The starting design is a nanobody (VHH) that has no well-defined position on its target, the Cu-Zn superoxide dismutase of Schistosoma mansoni. All structures here are modeled, and the effects on binding are estimates that no experiment has tested.

Target sequence: MKAVCVMTGTAGVKGVVKFTQETDNGPVHVHAEFSGLKAGKHGFHVHEFGDTTNGCTSAGAHFNPTKQEHGAPEDSIRHVGDLGNVVAGADGNAVYNATDKLISLNGSHSIIGRTMVIHENEDDLGRGGHELSKVTGNAGGRLACGVIGLAAE

Starting design: EVQLVESGGGLVQAGGSLRLFCAASGFTFGYVLIAWLRQAPGKRREWVAMIYHDGSALYADSVKDRFTISRDNAKNTVSLQMNSLKPEDTAIYFCAADGVYDESRGEYVIHWGQGTQVTVSS

Backbone model:
Amino acid sequence: MKAVCVMTGTAGVKGVVKFTQETDNGPVHVHAEFSGLKAGKHGFHVHEFGDTTNGCTSAGAHFNPTKQEHGAPEDSIRHVGDLGNVVAGADGNAVYNATDKLISLNGSHSIIGRTMVIHENEDDLGRGGHELSKVTGNAGGRLACGVIGLAAE
Amino acid sequence: EVQLVESGGGLVQAGGSLRLFCAASGFTFGYVLIAWLRQAPGKRREWVAMIYHDGSALYADSVKDRFTISRDNAKNTVSLQMNSLKPEDTAIYFCAADGVYDESRGEYVIHWGQGTQVTVSS
């Protein structure tokens, strides 16, 4: 099963995210490419609502059906939507590749119809010791977003 | 204009209770994550509680089982019920809204209220 997300925003950031899940309830392969990012790490999350009627605001908070604190993708305590960081080079381009076991393209925790968001700053993975580390990873503003839709096989 | 206005702070004796309110305006409230944070004298601001659009909540360990956060999306308010207060709970309490568009900056940012003082006497 395949899904795709085309991400756009007001700051000139663009991205395309592709998702592949080979078996129901199996791991999801995530491949993303971005342009227009400042060099460094940028928080990268699934947000709950596929609603962009108020830009990236209406996407809501991180997708968190299990009601956990914010964490790293490899942590047992994390939001389902917590996909860590995209790392951009000096040219403003980034490639992200990961395999994730908590997101899904099927079932009650499906990310289909939800929103990807890429953030201004590094996600501290819940470990930064900052006032927002356990809430959002202190990743800051939302640079670009897009709705996750079904893709042709 | 986006505004968050805290109220309900005051002086209370240890063991007492207090209820804080955060009134929001200038943005669509119903899908926005709201948090309470606090800053004690001479300390960094720390998160206290957060509440999702559907009313589900998370709490910092230091306030778990004593504080309850709730929201009323029809009235655009969030409240923080604080029970069994301790002198260590003395702080300025702030509400914050995550990911709201700020027209003056052209960005989606965290908006902060001005804060309300809570003082717990021993």

Residues are numbered sequentially along each chain, not by an antibody scheme. Each mutant is made from and compared with the template, the best design so far.

Problem: The first mutant changes Y to V at position 108, in CDR3, where the tyrosine has no reliable contacts. What does a small, branched side chain do here?

Solution: The edit is predicted to be harmless but no help, and the template stays. The nanobody still has no settled placement, so contacts cannot explain the result.

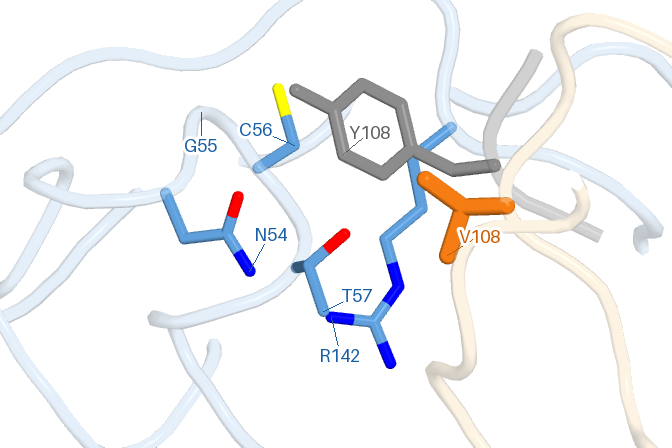
Y to V at position 108 near target G55, C56, T57 and R142, with the old side chain gray, the new one orange and target residues blue. These views use one predicted model apiece and draw its polar contacts as dashes; the discussion ignores those that don't recur across predictions.

Problem: V32, in CDR1, has no identifiable partner on the target. What follows from V to K at position 32?

Solution: Binding is predicted to diminish, so valine remains. The docking is still uncertain, leaving it unclear whether lysine's charge or its length is at fault.

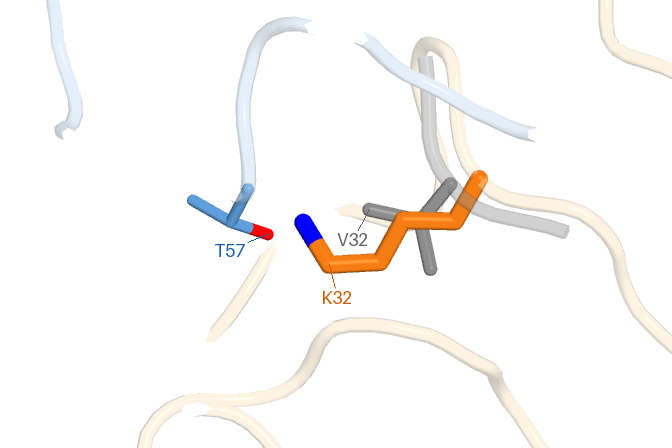
V to K at position 32, with target T57.

Problem: With the contacts of Y108 still undefined, how does Y to F at position 108 fare, keeping the ring without its hydroxyl?

Solution: This edit is predicted to be harmful and is dropped. No clear binding mode emerges. Valine also lacks the hydroxyl and is tolerated, so that loss alone is an incomplete explanation.

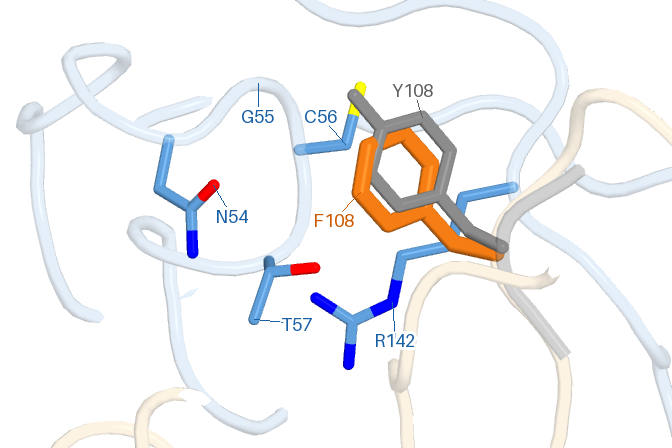
Y to F at position 108, with target G55, C56, T57 and R142.

Problem: In CDR2, Y52 cannot be placed against the target with any confidence. What comes of Y to L at position 52?

Solution: Leucine is predicted to destabilize the complex, and tyrosine stays. The ring or its hydroxyl may be useful, but this mutant offers no dependable contacts to judge by.

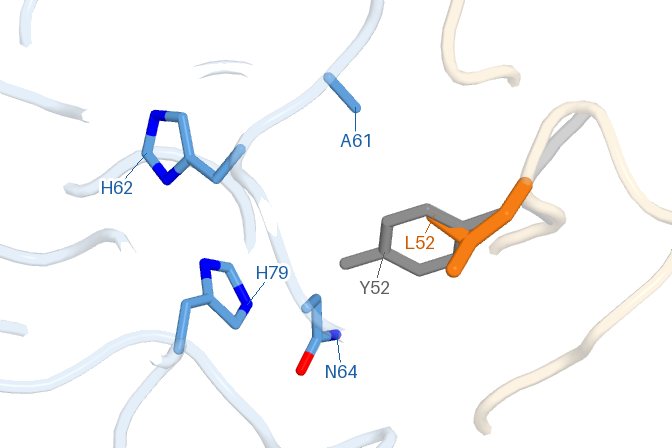
Y to L at position 52, with target A61, H62, N64 and H79.

Problem: I110, in CDR3, likewise has no assignable contacts. What is the effect of I to M at position 110?

Solution: The edit is predicted to boost binding, and this mutant becomes the template. The nanobody now takes a defined position, with M110 against target L132. The flexible, unbranched methionine may reach this hydrophobic loop residue more easily than isoleucine does.

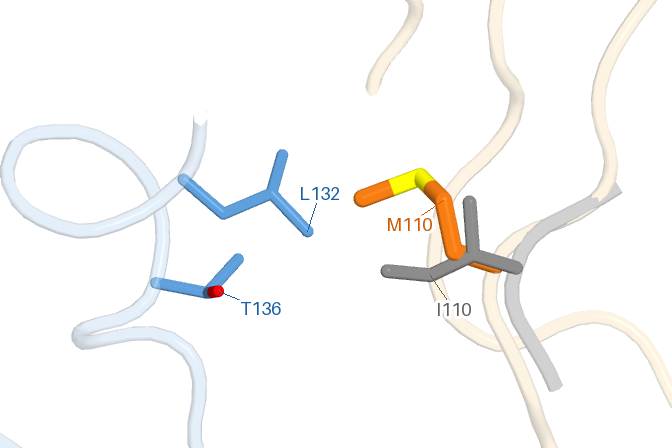
I to M at position 110, with target L132 and T136.

Problem: In the new template, H53 of CDR2 hydrogen-bonds to target E48 and rests against target F49. What happens with H to Y at position 53?

Solution: The swap is predicted to be harmful, so histidine is retained. The mutant loses its defined placement. The larger tyrosine probably cannot fit beside F49 while offering E48 a hydrogen bond at the same distance.

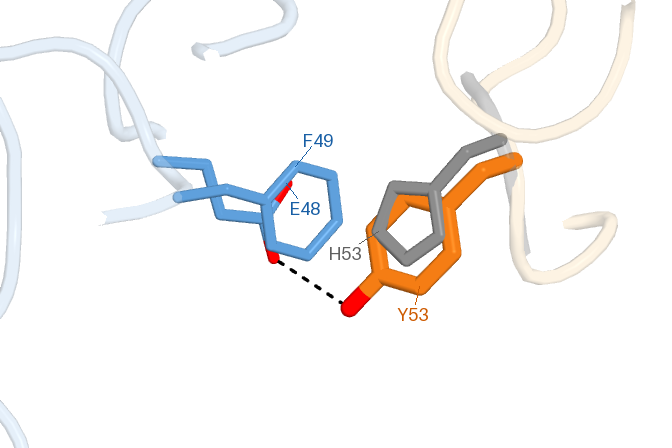
H to Y at position 53, with target E48 and F49.

Problem: T28, in CDR1, only grazes target N54. How does the complex respond to T to P at position 28?

Solution: Proline is predicted to stabilize the complex greatly and joins M110 in the template. P28 lies against target N54 and T57, while nearby binder Y31 gains packing and a hydrogen bond with target D51. Proline restricts the backbone, so it may hold CDR1 in a shape that suits both residues.

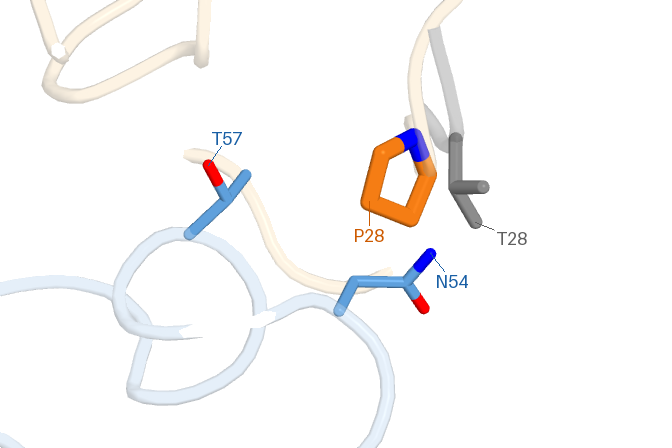
T to P at position 28, with target N54 and T57.

Problem: L58, in CDR2, leans on target K67. Does moving the side chain's branch point, with L to I at position 58, make a difference?

Solution: It is predicted to diminish binding, and leucine stays. I58 touches target Q68 as well as K67, so the contacts do not account for the setback. Touching more residues need not mean a better fit.

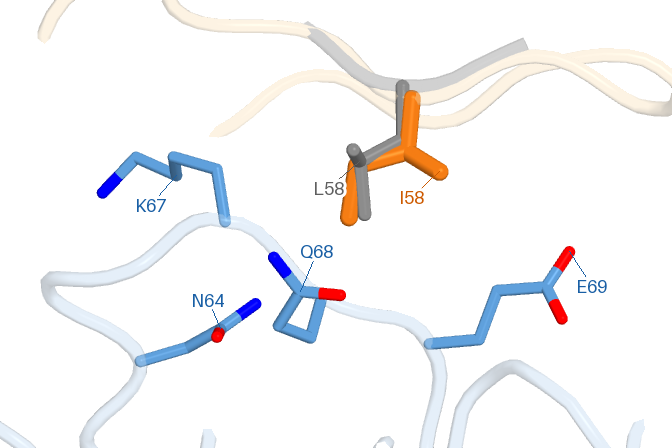
L to I at position 58, with target N64, K67, Q68 and E69.

Problem: Binder Y108 now lies against target G55, C56, T57 and R142, and hydrogen-bonds to the backbone of C56. What does Y to L at position 108 do in this setting?

Solution: The edit is predicted to be very harmful and is discarded. The nanobody no longer docks in a clear way, plausibly because leucine supplies neither the broad ring nor the hydroxyl. The earlier tolerance of valine may reflect a template with no settled interface to lose.

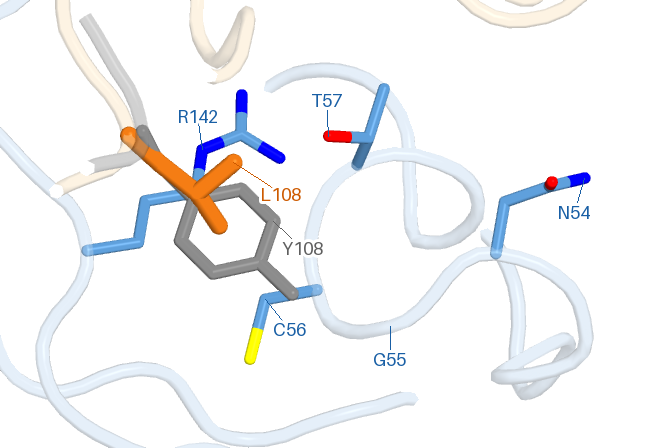
Y to L at position 108, with target G55, C56, T57 and R142.

Problem: Binder Y52 now contacts target A61 and N64, with a hydrogen bond to the latter. What about Y to T at position 52, which puts a hydroxyl on a shorter side chain?

Solution: Binding is predicted to diminish sharply, leaving the template as it is. T52 merely brushes A61 and loses N64, although binder L33 picks up target V135. Threonine seems too short to span the gap that tyrosine fills.

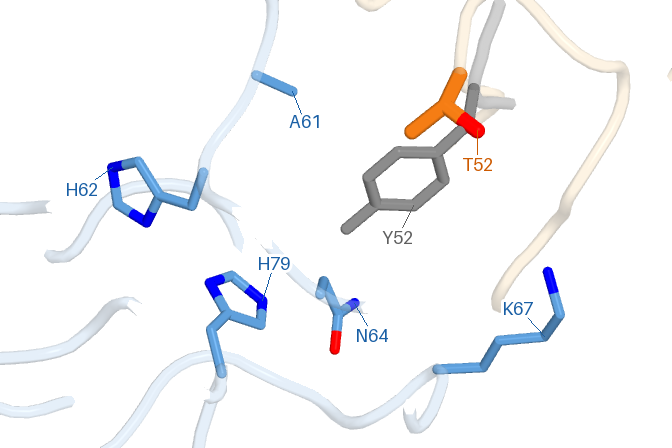
Y to T at position 52, with target A61, H62, N64, K67 and H79.

Problem: S56, in CDR2, touches target K67 and hydrogen-bonds to it. What results from S to W at position 56?

Solution: Tryptophan is predicted to destabilize the complex and is not kept. It meets K67 without the hydrogen bond. In the binder framework, R45 loses its packing and salt bridge with target E131, and W47 moves from target V135 to E131. The added bulk may shift the whole nanobody.

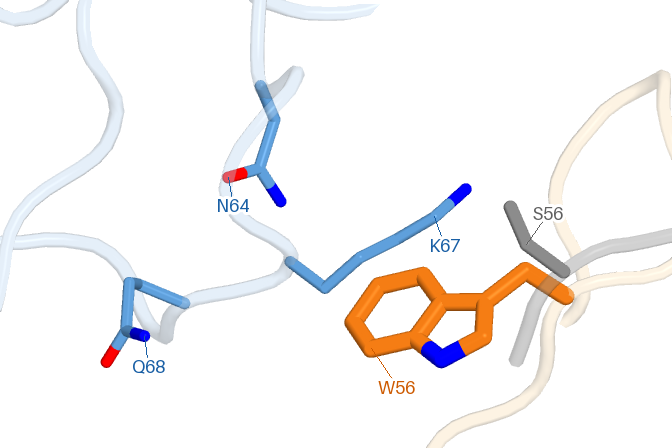
S to W at position 56, with target N64, K67 and Q68.

Problem: Binder M110 sits against target L132. With P28 in place, what is the effect of M to I at position 110, restoring the original residue?

Solution: The reversal is predicted to be harmful, though with some doubt, and methionine stays. I110 also reaches L132, so any advantage of methionine may lie in a finer fit to the same partner.

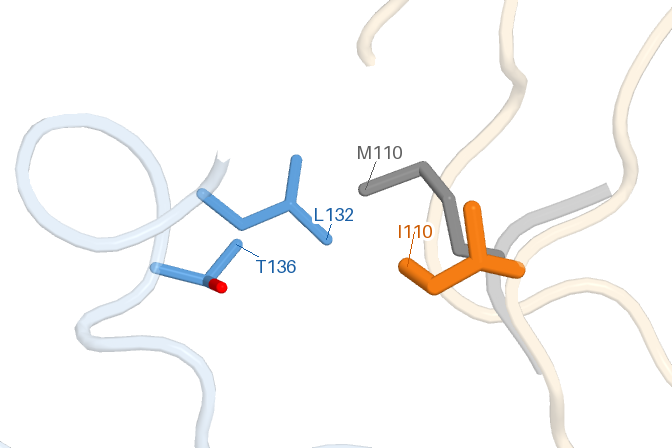
M to I at position 110, with target L132 and T136.

Problem: Binder Y52 still packs with target A61 and N64 and hydrogen-bonds to N64. How does a long, flexible side chain perform, in Y to M at position 52?

Solution: This mutant is predicted to destabilize the complex severely and is set aside. M52 contacts target K67 in place of A61 and N64, and binder L33 again gains target V135. Together with leucine and threonine, this suggests that the site favors a ring bearing a polar tip.

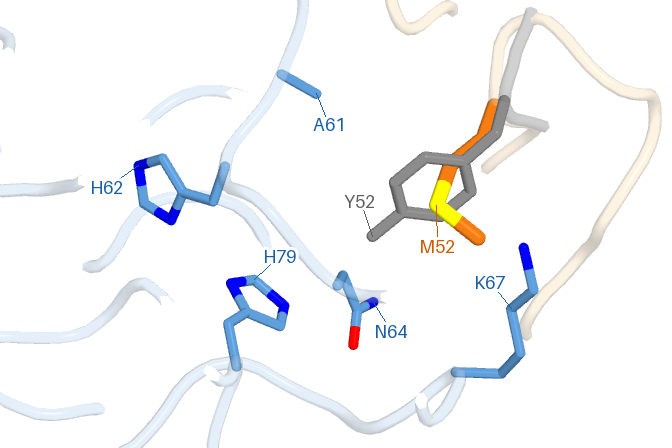
Y to M at position 52, with target A61, H62, N64, K67 and H79.

Problem: V109, in CDR3, makes no consistent contact with the target. What follows from V to I at position 109?

Solution: The edit is predicted to be helpful, and I109 enters the template. It has no lasting target contact either, so the interface gives no direct explanation. The larger side chain might support the loop that presents its neighbors, Y108 and M110.

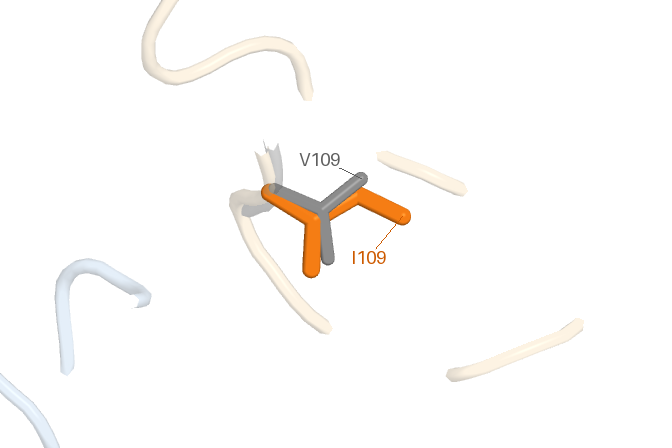
V to I at position 109, with no target residue close enough to be drawn.

Problem: G106, in CDR3, makes only glancing contact with target T10. What does G to S at position 106 bring?

Solution: Binding is predicted to stay about the same, and the template keeps glycine. S106 forms a backbone hydrogen bond to T10, and binder W112 gains contact with target L132. These gains may be offset by the cost of displacing water or losing glycine's backbone freedom.

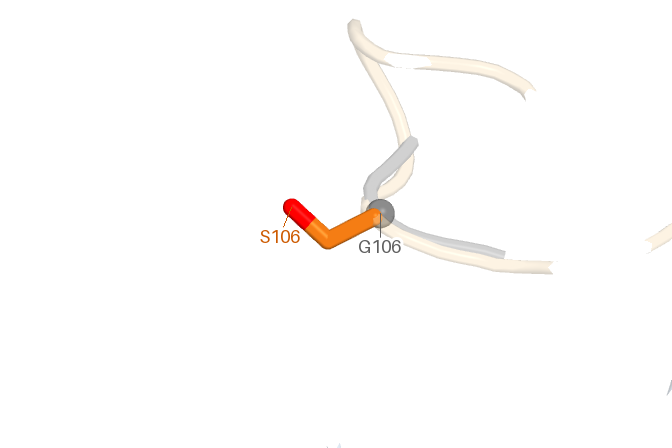
G to S at position 106, with no target residue close enough to be drawn.

Problem: G99, also in CDR3, hydrogen-bonds through its backbone to target T57. What happens when G to A at position 99 adds a methyl group?

Solution: Alanine is predicted to be strongly harmful, so glycine remains. The mutant has no reliable placement on the target. There may be no room for the methyl, or the loop may need backbone angles that only glycine adopts easily.

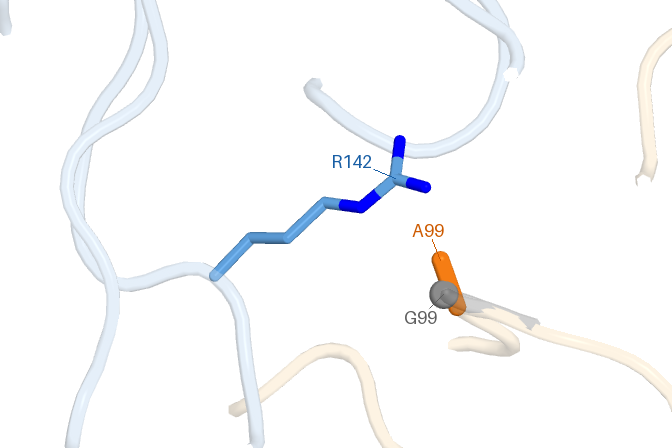
G to A at position 99, with target R142.

Problem: Binder S56 touches and hydrogen-bonds to the positively charged target K67. How does S to E at position 56, adding a negative charge, turn out?

Solution: Glutamate is predicted to diminish binding, and serine stays. E56 touches K67 but forms neither a hydrogen bond nor a salt bridge. Elsewhere, binder R44 gains a hydrogen bond to target H130, and binder Y52 and W112 meet target K67 and L132, respectively. As with tryptophan, the longer side chain appears to miss the geometry that serine achieves.

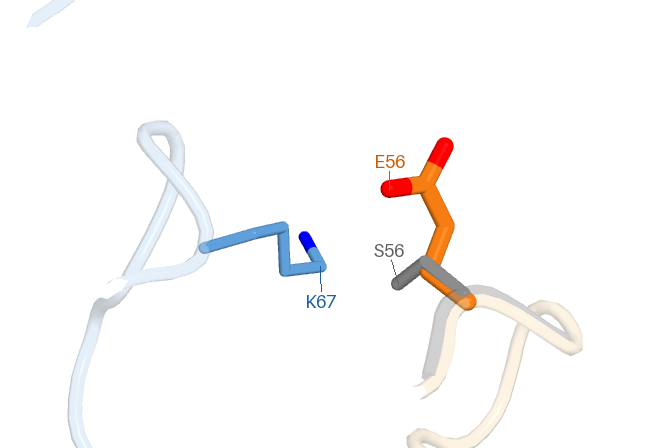
S to E at position 56, with target K67.

The best design overall carries T to P at position 28, V to I at position 109 and I to M at position 110. Together these edits are predicted to boost binding greatly over the start, with a confidently modeled interface.

Final design: EVQLVESGGGLVQAGGSLRLFCAASGFPFGYVLIAWLRQAPGKRREWVAMIYHDGSALYADSVKDRFTISRDNAKNTVSLQMNSLKPEDTAIYFCAADGVYDESRGEYIMHWGQGTQVTVSS

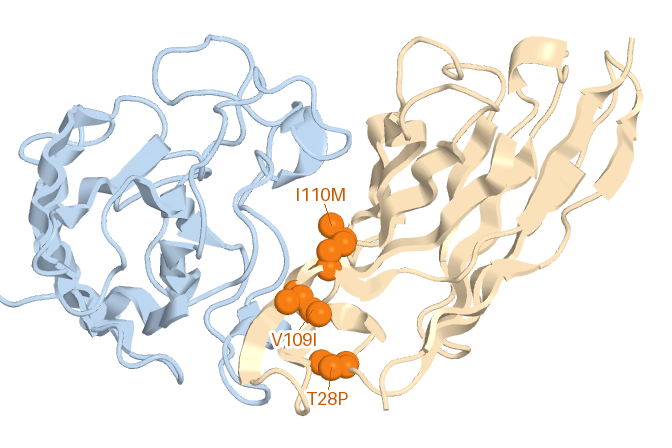
The whole final complex, with the target pale blue, the binder pale orange and the side chains that differ from the start as orange spheres.

The predictions favor a binder that fits closely around the target's short C56 to S58 helix and the neighboring loops. In CDR1, that means proline at 28 against target N54 and T57, and tyrosine at 31 bonding to target D51. In CDR3, it means tyrosine at 108 across target G55 to T57 and R142, and glycine at 99, whose backbone bonds to target T57. Methionine at 110 probably suits target L132 better than isoleucine, while isoleucine is preferred to valine at 109 despite lacking a steady partner.

In CDR2, the models favor hydrogen-bonding side chains of particular lengths: histidine at 53 for target E48, tyrosine at 52 for target N64 and serine at 56 for target K67, with leucine at 58 alongside. The modeled interface also includes salt bridges from binder D98 to target R142 and binder R45 to target E131, plus binder W47 and M50 against target V135, though no edit tests these positions.

The predictions argue against replacing the tyrosines at binder positions 52 and 108, enlarging residues 53, 56 or 99, and placing lysine at 32 or isoleucine at 58. Across these mutants, preserving an existing hydrogen bond tends to count for more than collecting new contacts.